The target is a putative pterin-4-alpha-carbinolamine dehydratase from Actinomycetes.

Target sequence: MAELLSETEISEALNKLPYWQRAGDALERTAELADFPQAIAVVNRVAEIAEGVNHHPDMDIRWRTVTFRCSTHSAGGITAKDVSLAEQIDSTIDAL

Starting minibinder sequence: GIMRVNIEKEDYKFNFEMDTTKEGLANAILKKKNDDGEFIQIAYRVDVIAEKDGDEYTFTVKLFDKKGLIAEFEDVDEDEAEKLMKDYILEVIQ

Every structure and binding effect here comes from computed models of the complex, and none is measured.

## R45M

It would seem from the predictions that R45M leaves affinity for the target far lower. The binder's R45, on strand 4, hydrogen-bonds to the backbone of target L14, L17, P18 and W20 and rests against L14 and Q21. Methionine's side chain cannot donate these bonds, which probably explains why the mutant has no reliable docking position.

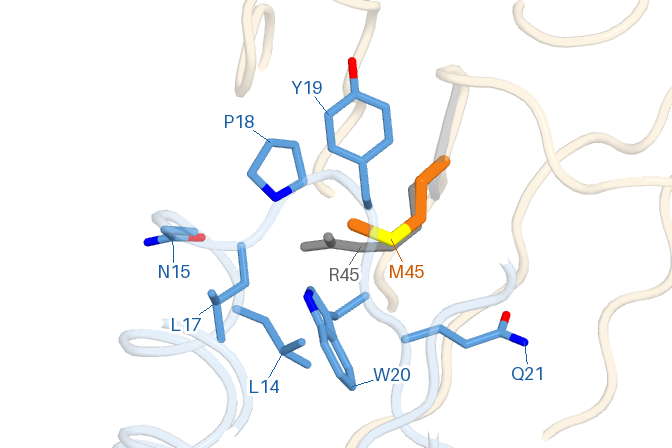
R45M laid onto the parent's pose, with the old side chain gray, the new one orange, and target residues including L14, L17, P18 and W20 blue. These views use one predicted model apiece and draw its polar contacts as dashes; only those that persist from model to model count as bonds in the text.

## R45I

The R45I mutant is predicted to bind much less avidly than the parent sequence. Branched, nonpolar isoleucine also lacks arginine's hydrogen-bond donors, and again no convincing complex forms. Hydrophobic bulk alone appears insufficient here.

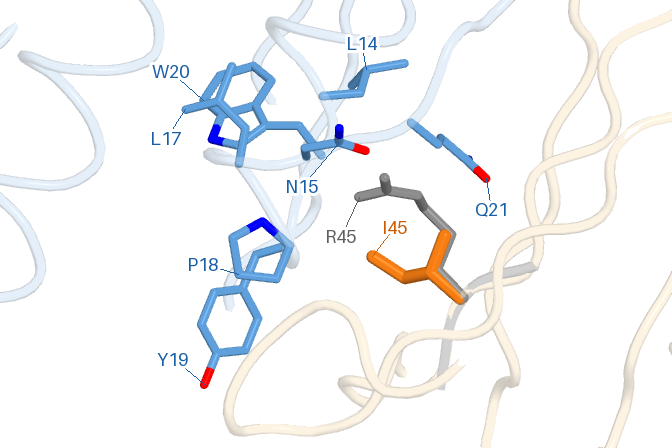
R45I laid onto the parent's pose beside target L14, L17, P18 and W20.

## D35E and Q41R

Together, D35E and Q41R render the binder more potent in the models, and this mutant becomes the parent sequence. In a binder loop, D35 has no steady partner, while the longer E35 forms a salt bridge with target R64. On strand 4, Q41 bonds to the backbone of target Y19 and lies against T30; R41 instead bonds to target Q21 and pairs with E28. Binder N27 and I29 also gain contacts. Either mutation could account for the improvement.

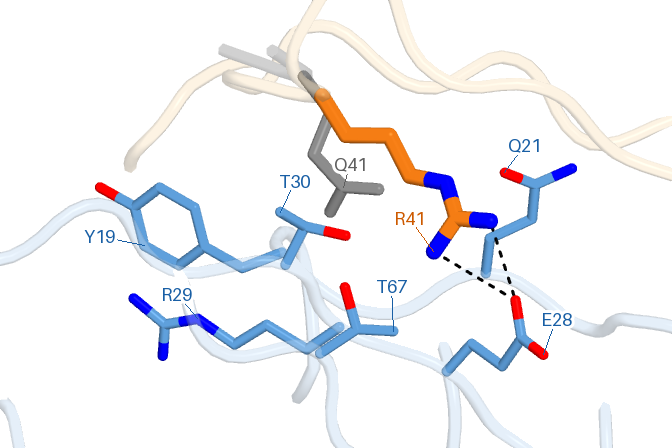
Q41R with target Y19, Q21, E28 and T30.

## I29S

As a variant of the parent sequence, I29S is a weaker predicted binder. On strand 3, I29 leans on target W20 and Q21. Serine trades that packing for a hydrogen bond to Q21, apparently a poor exchange, even though binder R41 now also presses against Q21.

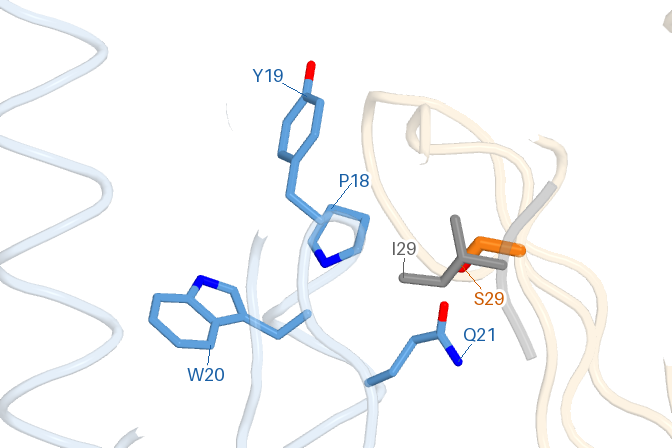
I29S near target W20 and Q21.

## M18Q and R41Q

If M18Q and R41Q are applied, predicted binding goes up, and both are carried forward alongside D35E. The restored Q41 gives up arginine's bonds to target Q21 and E28 and recovers the Y19 backbone and T30. Binder position 18, on strand 2, has no steady target contact before or after. Glutamine may fit position 41 better, but an indirect effect of M18Q remains possible.

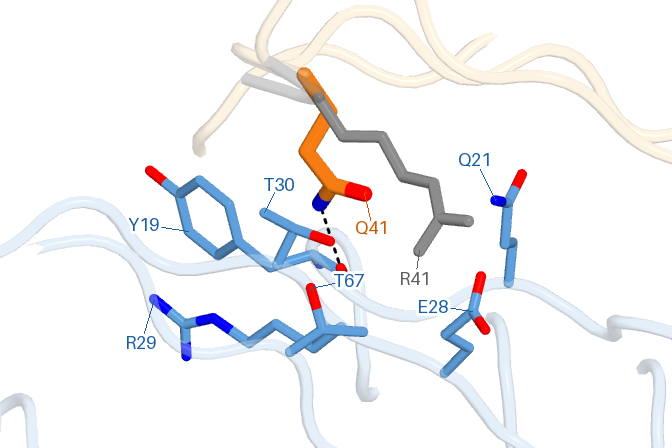
R41Q with target Y19, Q21, E28 and T30.

## Q41R and Y88W

Q41R with Y88W seems to leave predicted affinity far lower. Q41's contacts with target Y19 and T30 give way to a complex too uncertain to interpret. Y88, on the binder's helix, has no steady target contact, so a bulkier tryptophan might act through the fold. The two effects cannot be separated.

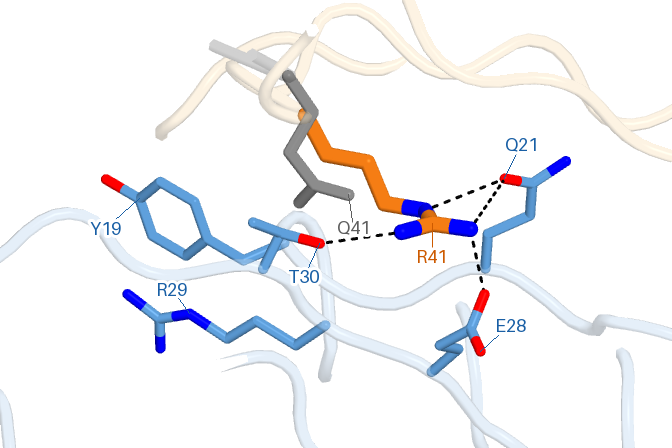
Q41R beside target Y19, Q21, E28 and T30.

## I49Q and K62H

The mutant carrying I49Q and K62H is expected to bind much less avidly than the parent sequence. I49, on strand 4, only grazes target S11, whereas K62, on strand 5, hydrogen-bonds to target S11 and N15. The mutant cannot be placed reliably. Histidine may lack lysine's reach, though a polar residue at position 49 could also unsettle the binder.

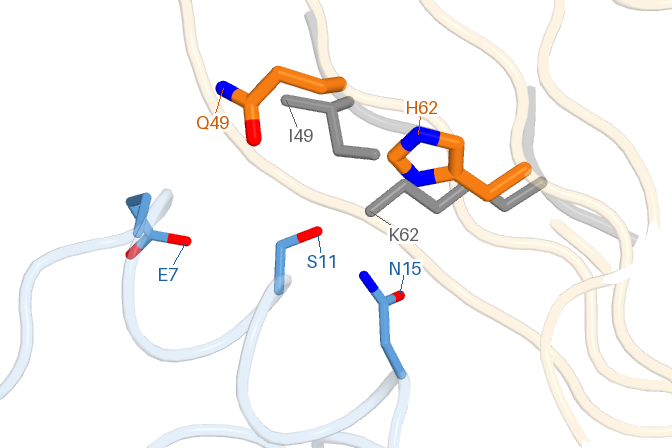
K62H and I49Q with target E7, S11 and N15.

## L25H and I29W

L25H and I29W may render the binder far less potent, according to the models. Both sit on strand 3, where L25 nestles against target S11 and R22 and bonds through its backbone to E7, and I29 meets target Q21. No dependable complex emerges, perhaps because one or both rings fit poorly in place of the aliphatic side chains.

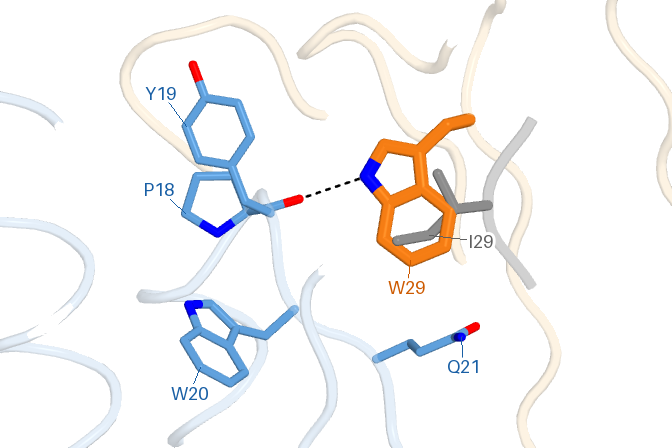
I29W near target P18, Y19, W20 and Q21.

## I29S with Q41 in place

As a variant of the current parent sequence, I29S is again a weaker binder in the predictions. Serine only brushes target Q21, where isoleucine sits snugly, and binder Q41 loses its packing against target T30. Both serine mutants suggest that isoleucine's nonpolar surface is useful here.

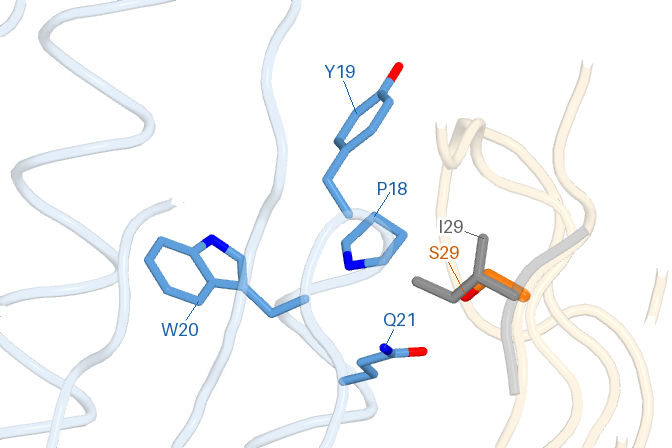
I29S beside target Y19, W20 and Q21.

## T20V

If T20V is applied, computed binding goes down. It swaps a hydroxyl for a methyl group in a binder loop. Neither residue steadily touches the target, so the contacts do not explain the loss.

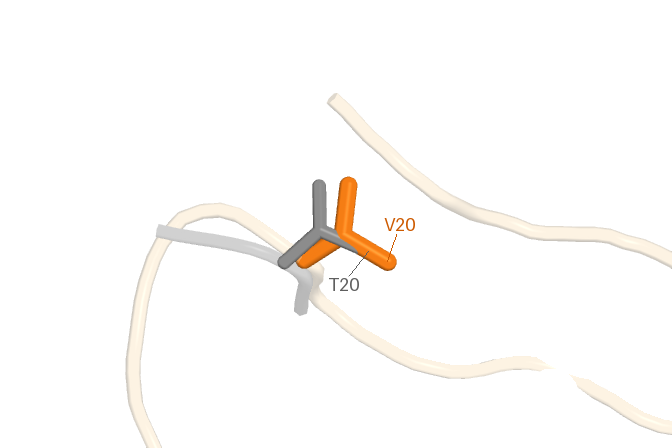
T20V, with no target residue close enough to draw.

## L25R and L69P

It would seem that L25R with L69P leaves modelled affinity far lower. L25's contacts with target E7, S11 and R22 are replaced by no clear binding arrangement. Arginine could be repelled by target R22. L69 only skims target N15, but proline could distort the binder's strand 6, so either mutation may be responsible.

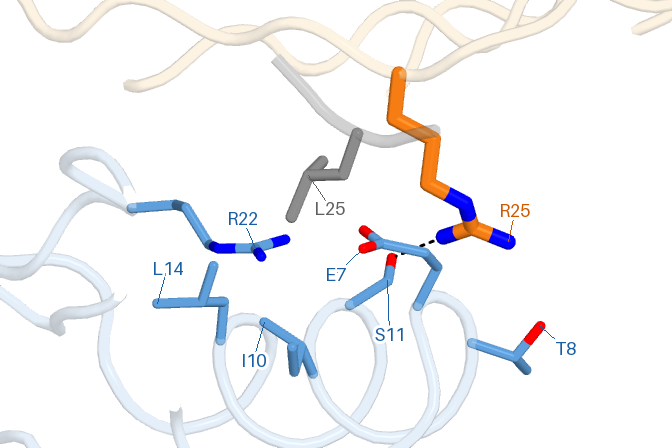
L25R with target E7, S11, L14 and R22.

## I29E and K62Q

The mutant with I29E and K62Q should, by prediction, bind far less avidly than the parent sequence. Glutamate puts a charge where I29 rests on target Q21, while glutamine removes the charged group that bonds to target S11 and N15. The models settle on no trustworthy complex, and both changes plausibly contribute.

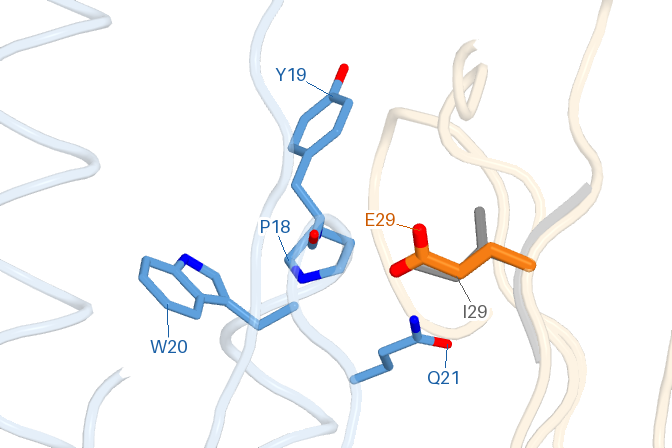
I29E laid onto the parent's pose near target Y19, W20 and Q21.

## A43K and K62S

A43K and K62S are predicted to render the binder much less potent. A43, on strand 4, lightly touches target Y19, and lysine may crowd that spot. Serine is probably too short to keep K62's bonds to target S11 and N15. The docking is uncertain, as in both earlier K62 mutants, though none changes K62 alone.

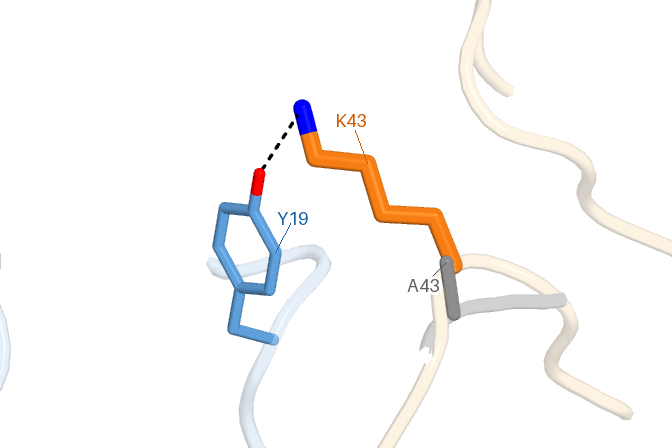
A43K beside target Y19.

## I40L and G68L

As a variant of the parent sequence, I40L with G68L is a far weaker predicted binder. I40, on strand 4, makes glancing contact with target T30, E32 and T65, as G68, on strand 6, does with target P18. Such light contacts hardly explain why the mutant finds no reliable fit. Leucine may strain a backbone shape that suits glycine.

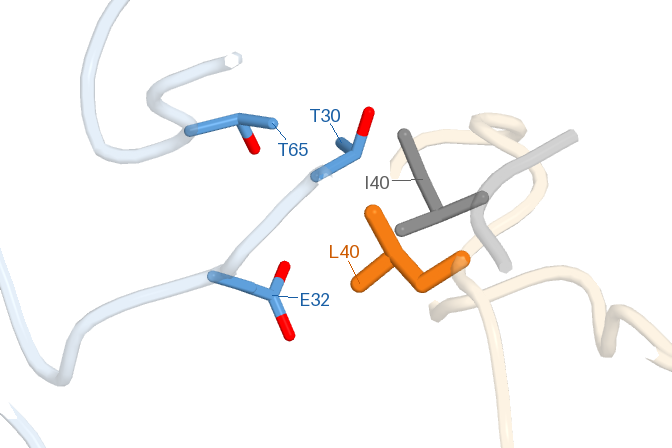
I40L with target T30, E32 and T65.

## L25F and Y88W

If L25F and Y88W are applied, predicted binding drops steeply. F25 keeps leucine's backbone bond to target E7 and extends its packing from S11 and R22 to E7, I10 and L14. Binder position 88 still has no steady target contact, so the contacts do not explain the drop. Y88W has now appeared in two large losses, making it a suspect without clearing L25F.

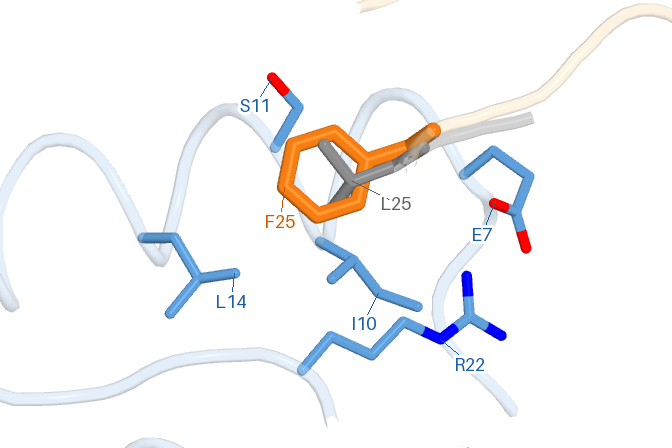
L25F with target E7, I10, S11, L14 and R22.

## Y57F

Y57F appears to leave computed affinity higher, and it joins the parent sequence. It removes a hydroxyl from a ring on the binder's strand 5. Neither ring steadily contacts the target, so the benefit is presumably indirect, perhaps through the binder's own packing.

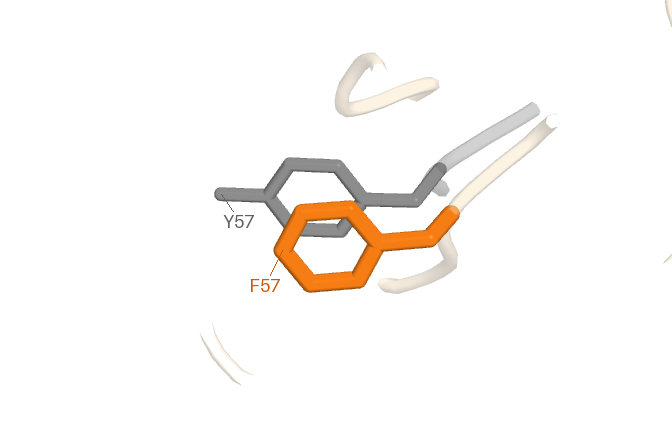
Y57F, with no target residue near enough to show.

## T21E

The T21E mutant is expected to bind less avidly than the parent sequence. It adds a negative charge to a binder loop, with no steady target contact before or after. As with neighboring T20V, the interface offers no explanation.

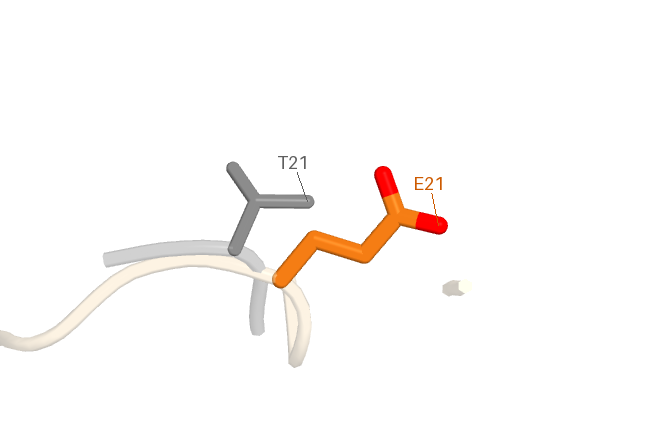
T21E, with no target residue close enough to draw.

## Q41R and A43P

Q41R and A43P render the binder far less potent in the models. Q41's bonds to the backbone of target Y19 and T30 become arginine bonds to Q21 and T30 and a salt bridge with E28. P43 sits more firmly on target Y19 than alanine does. However, binder R45 loses its bond to target P18, and both it and binder N27 stop packing against target Q21. Proline may bend strand 4 and displace R45, although Q41R could share the blame.

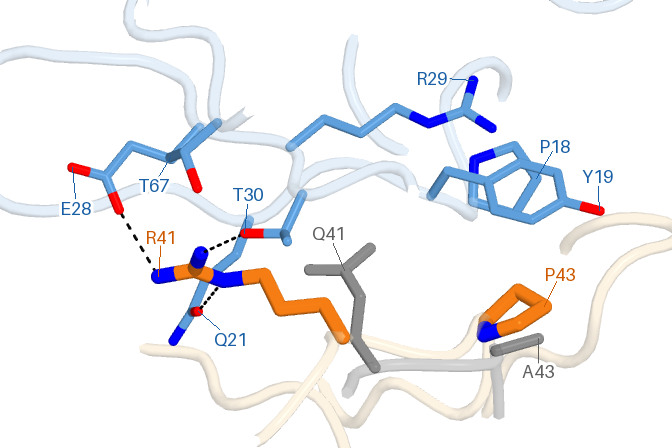
Q41R and A43P with target P18, Y19, Q21, E28 and T30.

## What this target wants

The best design carries M18Q, D35E and Y57F, and is predicted to bind far better than the starting one, with a confidently modelled interface.

Final sequence: GIMRVNIEKEDYKFNFEQDTTKEGLANAILKKKNEDGEFIQIAYRVDVIAEKDGDEFTFTVKLFDKKGLIAEFEDVDEDEAEKLMKDYILEVIQ

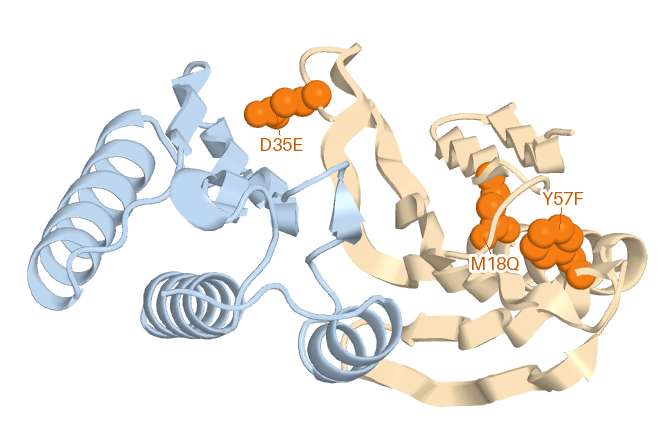
The final complex, with the target pale blue, the binder pale orange and side chains that differ from the start as orange spheres.

The predictions favor a binder whose strands offer hydrogen bonds to the target's backbone from L14 to W20. The clearest case is arginine at binder position 45, where both nonpolar replacements fare far worse. Isoleucine at 29, lying against target Y19 and Q21, is preferred to serine.

With less certainty, since the evidence comes from paired mutations, the models favor glutamine at 41 for the backbone of target Y19 and T30, lysine at 62 for target S11 and N15, leucine at 25 against target R22, and glutamate at 35 opposite target R64.

Away from the interface, they prefer phenylalanine at binder position 57 and threonines at 20 and 21. They also suggest avoiding prolines in the strands and tryptophan at 88, though neither is tested alone, and being wary of new contacts that come at the expense of R45's backbone bonds.